Side-chain substitutions in a minibinder against Mini-ribonuclease 3

The target is Mini-ribonuclease 3 from an unclassified Desulfotomaculum.

Target sequence: MESNFLDNIPAGEQFLQNKKSPPEEIPVLVLAYLGDAVYDLYIRQYLIEQGITRLNVLHKKTTGYVRAEKQAIAIRFLEEHLSEDEAAVARRGRNAKNGHPKKGKDIGIYHYSTGMEALVGYLYLKQNYKRLQEVLTIAREAVEMSEISLVQKQ

Starting binder sequence: HLTYPQRLKLRFLKDYPSAEGAEAFKRAYIAVNLKKRSSGEKITEAEFDEKVFKKARRILKRMQ

All structures and binding effects described here are computed predictions, and none has been measured.

(1) The first mutant carries threonine in place of the binder's Leu34, and of the two designs, the starting incumbent is predicted to bind better. Leu34, in helix 2, lies against the target's His81 and Ile138. The mutant cannot be placed reliably, but the shorter, more polar threonine probably covers this patch poorly.

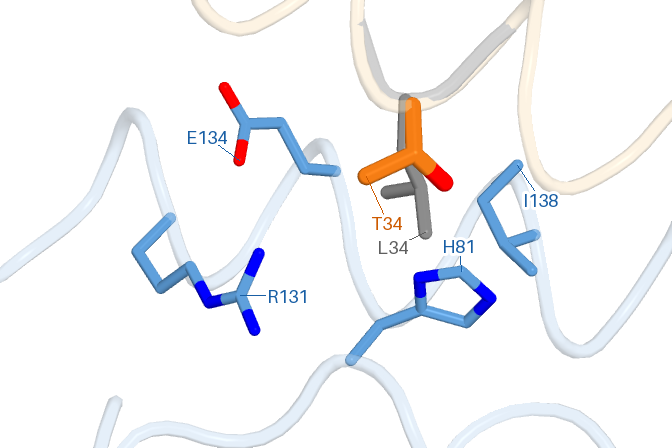
Threonine in place of Leu34, overlaid on the earlier design's pose near target His81 and Ile138, with the old side chain gray, the new one orange and target residues blue. Only one of the repeated predictions is pictured each time, with dashes for its possible hydrogen bonds; the text follows the consensus of the predictions, so the two can differ.

(2) Histidine in place of Thr3 weakens predicted affinity. From the loop preceding helix 1, Thr3 rests against the target's Glu144 and hydrogen-bonds to it. The mutant's binding geometry is uncertain; an imidazole ring may be unable to reproduce the close approach of the small hydroxyl group.

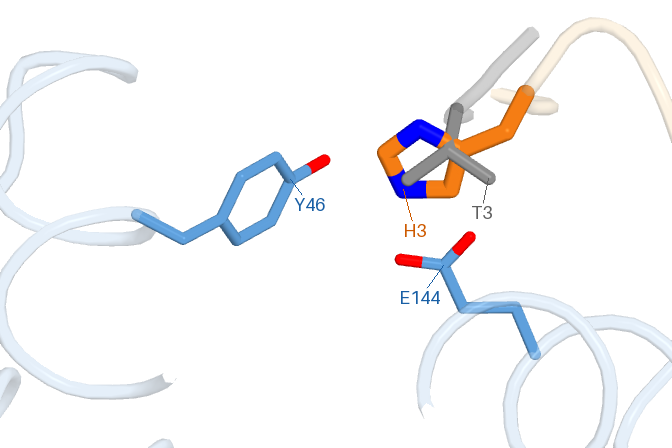
Histidine in place of Thr3, with target Tyr46 and Glu144.

(3) Leucine in place of Arg37 is likely a large improvement, and this mutant becomes the incumbent. Arg37, in helix 2, lies along the target's Glu134 and Thr137 without forming a salt bridge. Leucine keeps these contacts and adds Ile138, while the backbone at binder positions 37 and 38 gains hydrogen bonds to the target's Lys130. A compact nonpolar side chain may let this part of the helix settle closer.

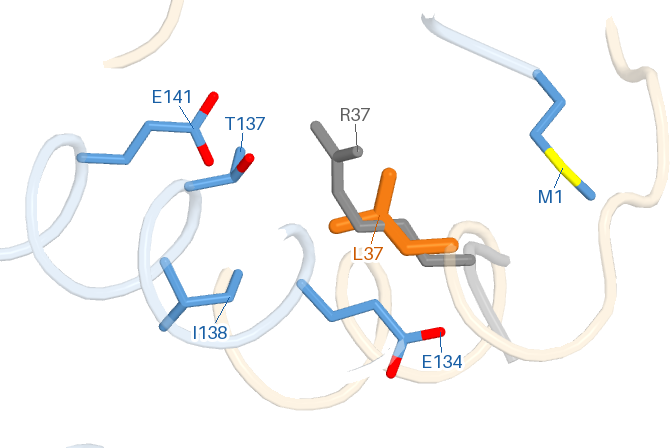
Leucine in place of Arg37, with target Glu134, Thr137 and Ile138.

(4) Alanine in place of Leu34 renders the binder far less potent in the prediction. No dependable complex emerges to compare with leucine's contacts to the target's His81 and Ile138. Since both threonine and alanine shorten the side chain, the position appears to need leucine's nonpolar reach.

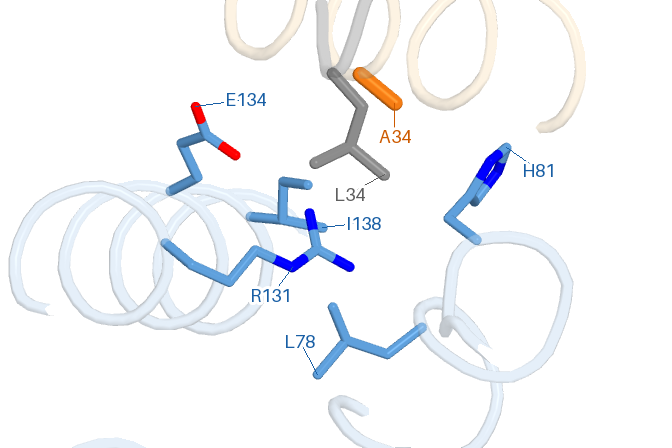
Alanine in place of Leu34, with target His81 and Ile138.

(5) With threonine in place of Ile30, the binder is predicted to engage the target about as strongly as the incumbent, which is retained. Ile30, in helix 2, sits among the target's Phe77, His81, Ile138 and Met145. Threonine only grazes Phe77, His81 and Ile138 and loses Met145, so the contacts alone do not explain the tolerance.

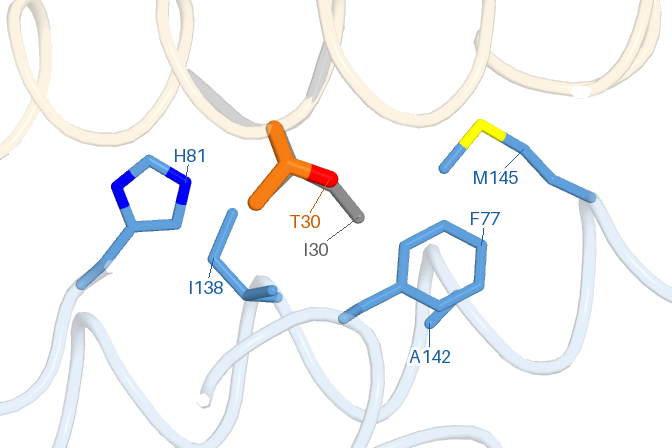
Threonine in place of Ile30, with target Phe77, His81, Ile138 and Met145.

(6) Serine in place of Ile30 is highly unfavorable for predicted binding. The mutant has no well-defined position on the target. Threonine shares isoleucine's branched beta carbon and keeps a methyl group, whereas serine has neither, which suggests that the largely hydrophobic patch around the target's Phe77 and Ile138 requires a minimum of nonpolar bulk.

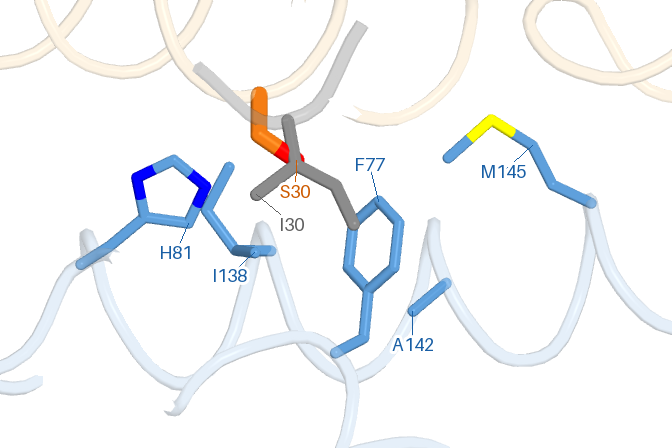
Serine in place of Ile30, with target Phe77, Ile138 and Met145.

(7) Between the incumbent and a mutant with lysine in place of Thr3, the predicted advantage lies heavily with the incumbent. Lysine could in principle pair with the target's Glu144, threonine's hydrogen-bond partner, but no credible arrangement is found. Together with the histidine result, this suggests that a short hydrogen-bond donor matters more here than complementary charge.

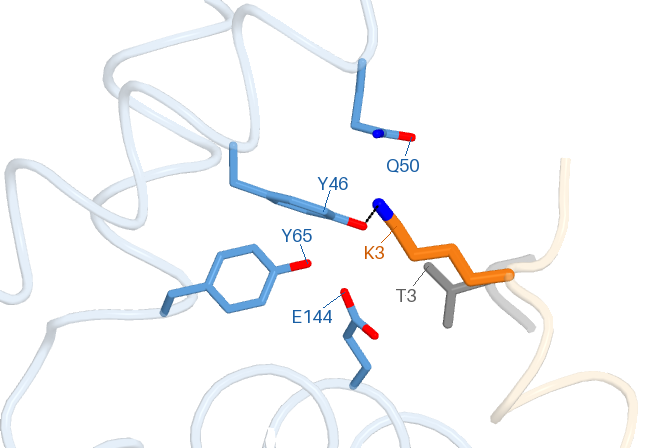
Lysine in place of Thr3, with target Tyr46, Tyr65 and Glu144.

(8) Alanine in place of Pro5 lowers the computed affinity. In the incumbent, this helix 1 proline fits against the target's Glu141 and Met145, whereas alanine only brushes these residues and Glu144. In this setting, the smaller side chain seems to leave the contact too loose.

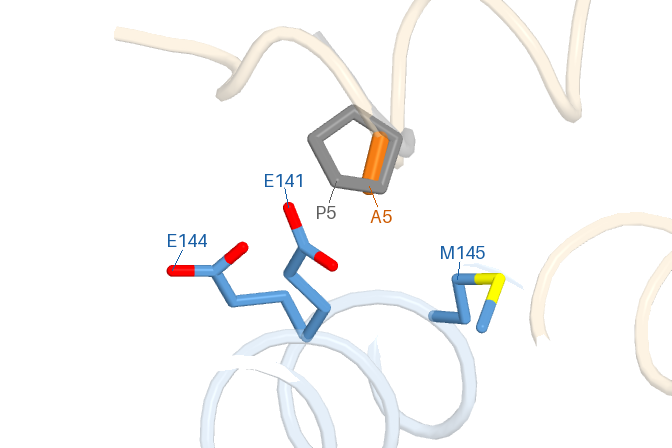
Alanine in place of Pro5, with target Glu141, Glu144 and Met145.

(9) Phenylalanine in place of Leu37 is likely a severe setback. The ring still meets the target's Glu134, Thr137 and Ile138, but the backbone hydrogen bonds from binder positions 37 and 38 to the target's Lys130 disappear. They are also absent with arginine, so either larger side chain may hold the helix too far away.

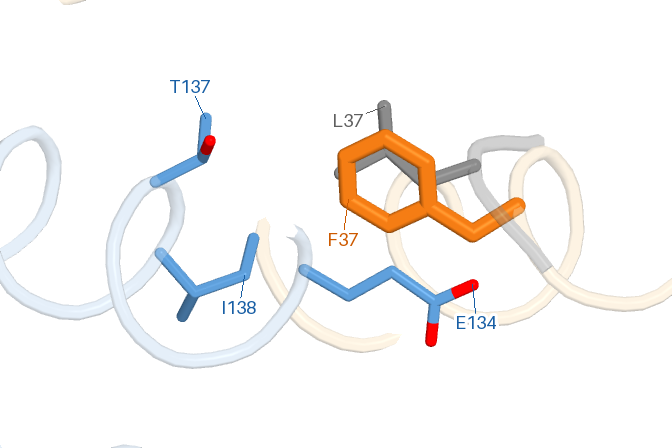
Phenylalanine in place of Leu37, with target Glu134, Thr137 and Ile138.

(10) Phenylalanine in place of Pro17 is expected to make the binder much less potent. Pro17, in the loop after helix 1, makes only marginal contact with the target's Leu150, and the mutant's placement is unresolved. So slight a contact does not account for the loss; proline may instead help shape the loop.

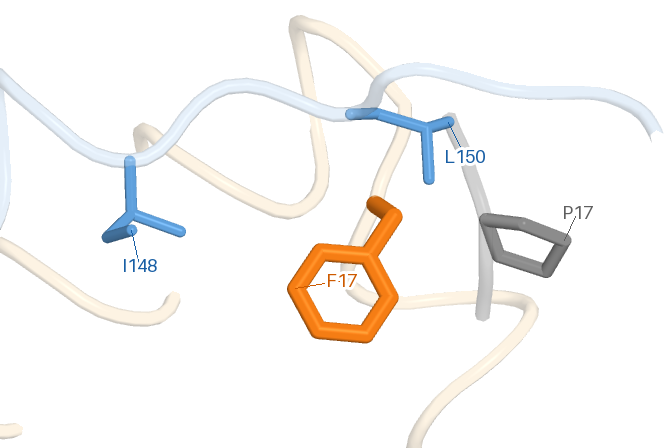
Phenylalanine in place of Pro17, overlaid on the earlier design's pose near target Ile148 and Leu150.

(11) With lysine in place of Asn33, the binder is modelled to engage the target far more strongly, and the mutant becomes the incumbent. Asn33, in helix 2, contacts the target's Ile138 and hydrogen-bonds to Glu141. Lysine preserves the Ile138 contact and forms a salt bridge with Glu141. Its hydrocarbon stem and charged tip plausibly suit a site where a nonpolar residue adjoins an acidic one.

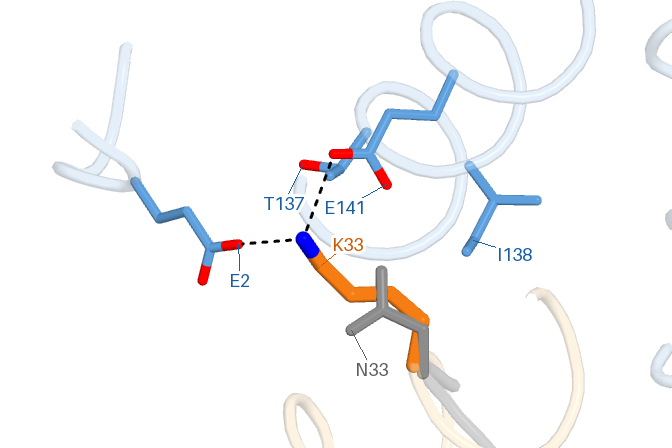
Lysine in place of Asn33, with target Ile138 and Glu141.

(12) Isoleucine in place of Gln6 is strongly unfavorable for computed binding. Both side chains lie against the target's Glu144 and Ile148 from helix 1, but only glutamine can hydrogen-bond to the Glu144 backbone. The binder also loses contacts from Lys9 to the Ile148 backbone, Leu13 to Leu150 and Ile30 to His81, suggesting that the glutamine helps align the wider interface.

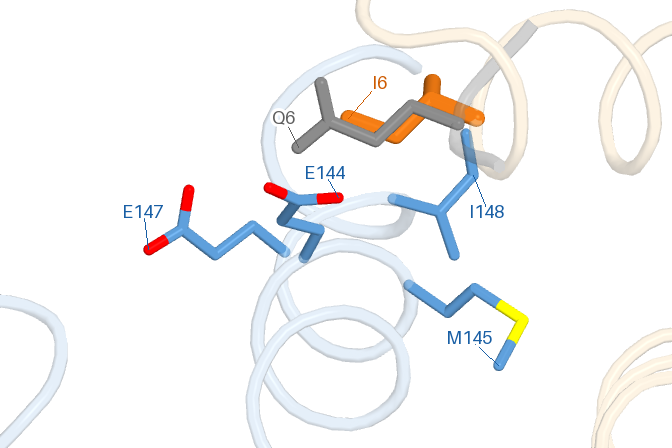
Isoleucine in place of Gln6, with target Glu144 and Ile148.

(13) Set against a mutant with glutamate in place of Pro5, the incumbent is by far the better predicted binder. Glutamate keeps proline's contacts and gains a salt bridge to the target's Arg140, but brings negative charge close to Glu141 and Glu144. The binder's Thr3 loses its hold on Glu144, and its Leu13 leaves Leu150. Repulsion and added length probably outweigh the new ion pair.

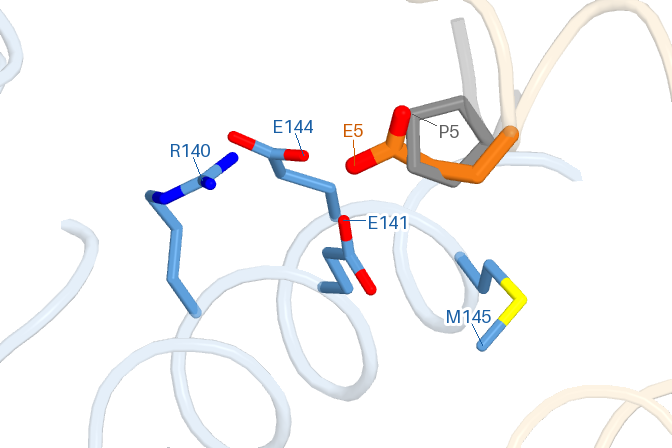
Glutamate in place of Pro5, with target Arg140, Glu141 and Glu144.

(14) Methionine in place of Lys9 improves predicted affinity and is carried forward in the new incumbent. Methionine keeps this helix 1 position against the target's Met145 and Ile148, although it gives up lysine's hydrogen bonds to their backbones. In helix 2, the binder's Glu23 and Arg27 now reach Phe77 and its Lys26 reaches Met145, while the contacts from Leu13 to Leu150 and Ile30 to His81 lapse. The gain may reflect both a better nonpolar match and this repacking.

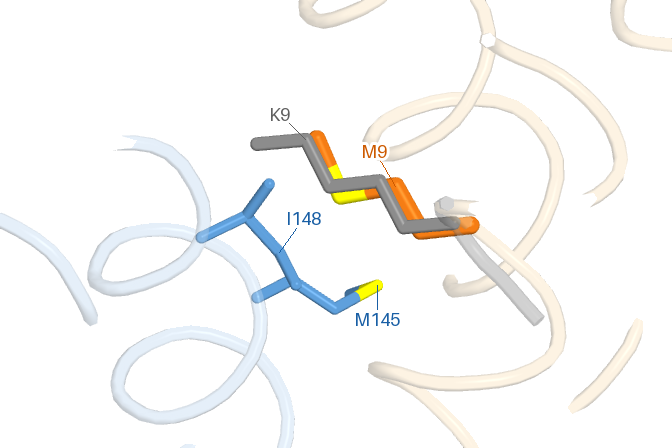
Methionine in place of Lys9, with target Met145 and Ile148.

(15) Methionine in place of Pro5 is likely a major setback. It keeps the contacts with the target's Glu141 and Met145 and adds Glu144, but the binder's Thr3 loses both its hydrogen bond and its contact with Glu144. Glutamate has the same effect on Thr3, so a long side chain at position 5, charged or not, seems to displace it.

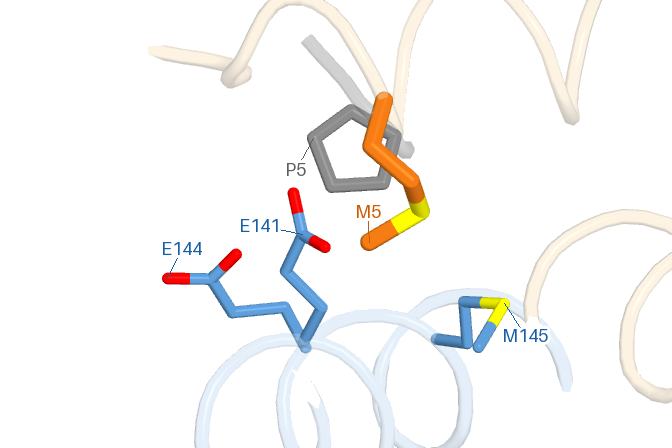
Methionine in place of Pro5, with target Glu141, Glu144 and Met145.

(16) Tryptophan in place of Leu13 leaves predicted potency about the same, and the incumbent stands. Leu13, in helix 1, only skims the target's Ile148 and Gln152, whereas the indole ring lies against Leu150 and Val151. The added contact brings no evident benefit, perhaps because it falls at the edge of the interface.

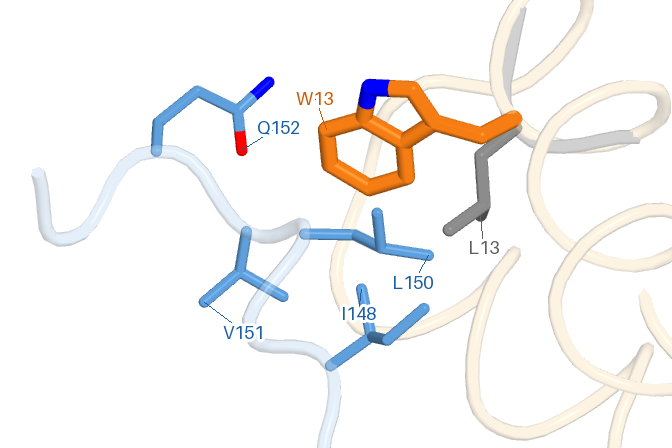
Tryptophan in place of Leu13, with target Ile148, Leu150, Val151 and Gln152.

(17) With tryptophan in place of Tyr29, the binder is expected to engage the target about as strongly as the incumbent, so tyrosine stays. Both residues lie against the target's Glu141 and Met145 from helix 2 and hydrogen-bond to Glu141. An aromatic ring bearing a donor group appears to suffice in either form.

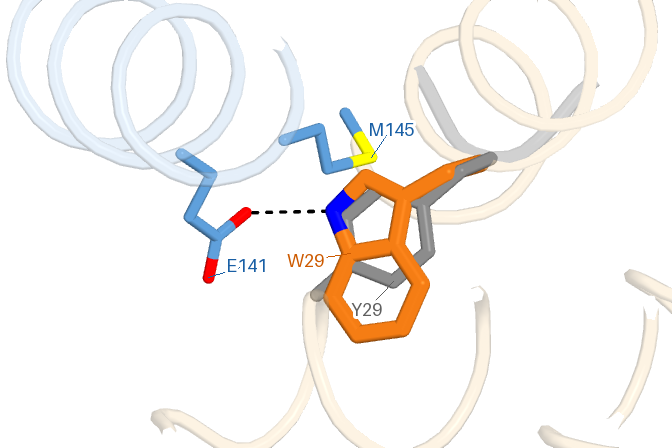
Tryptophan in place of Tyr29, with target Glu141 and Met145.

(18) Glutamate in place of Leu10 is roughly neutral for predicted binding and is not adopted. Leu10, in helix 1, contacts the target's Ile148 and Gln152. Glutamate keeps only Ile148, while the binder's Leu13 regains Leu150. The site is probably exposed enough for the carboxylate to remain in water.

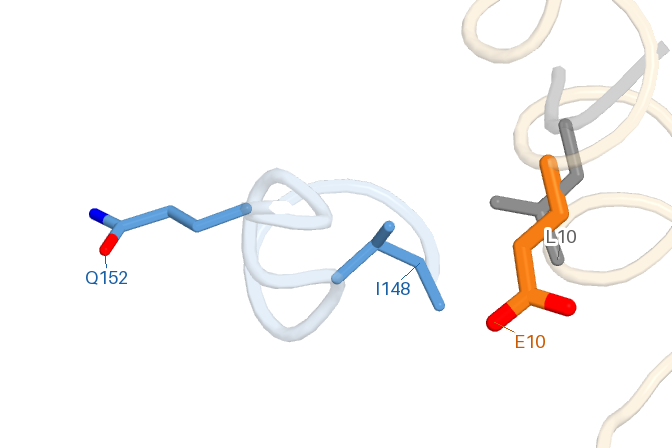
Glutamate in place of Leu10, with target Ile148 and Gln152.

(19) When alanine in place of Pro5 is tested on the present incumbent, neither design is clearly the better predicted binder, and proline is kept. Unlike in mutant 8, alanine now fully retains proline's contacts with the target's Glu141 and Met145. The binder has since acquired Lys33 and Met9, which may seat the helix differently, although neither can be credited alone.

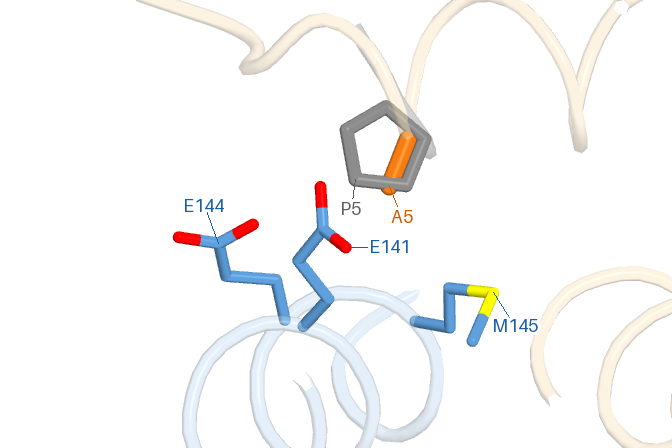
Alanine in place of Pro5, with target Glu141, Glu144 and Met145.

The best design overall is mutant 14, which combines leucine in place of Arg37, lysine in place of Asn33 and methionine in place of Lys9. It is predicted to bind far better than the starting design, with a confidently modelled interface.

Final binder sequence: HLTYPQRLMLRFLKDYPSAEGAEAFKRAYIAVKLKKLSSGEKITEAEFDEKVFKKARRILKRMQ

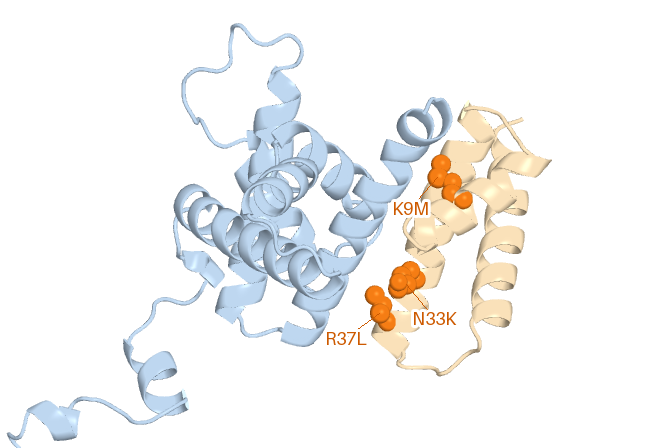
The final complex, with the target pale blue, the binder pale orange and the side chains that differ from the start as orange spheres.

The predictions favor a binder that covers the target's hydrophobic Phe77, Ile138, Met145 and Ile148 while satisfying the polar groups beside them. The preferred nonpolar residues are methionine at binder position 9, leucine at 34 and 37, and isoleucine at 30, where threonine is also tolerated. The preferred polar partners are Thr3 for the target's Glu144 side chain, Gln6 for its backbone, and Lys33 for Glu141, supported by tyrosine or tryptophan at 29. Position 5 does best with a compact residue, proline most consistently, while positions 10 and 13 accept the changes tested without gain.

The predictions disfavor shortening Leu34, reducing Ile30 to serine, removing the amide of Gln6 and exchanging the loop's Pro17 for phenylalanine. They also argue against larger side chains at positions 3, 5 and 37, where added bulk appears to cost hydrogen bonds to the target's Glu144 or Lys130.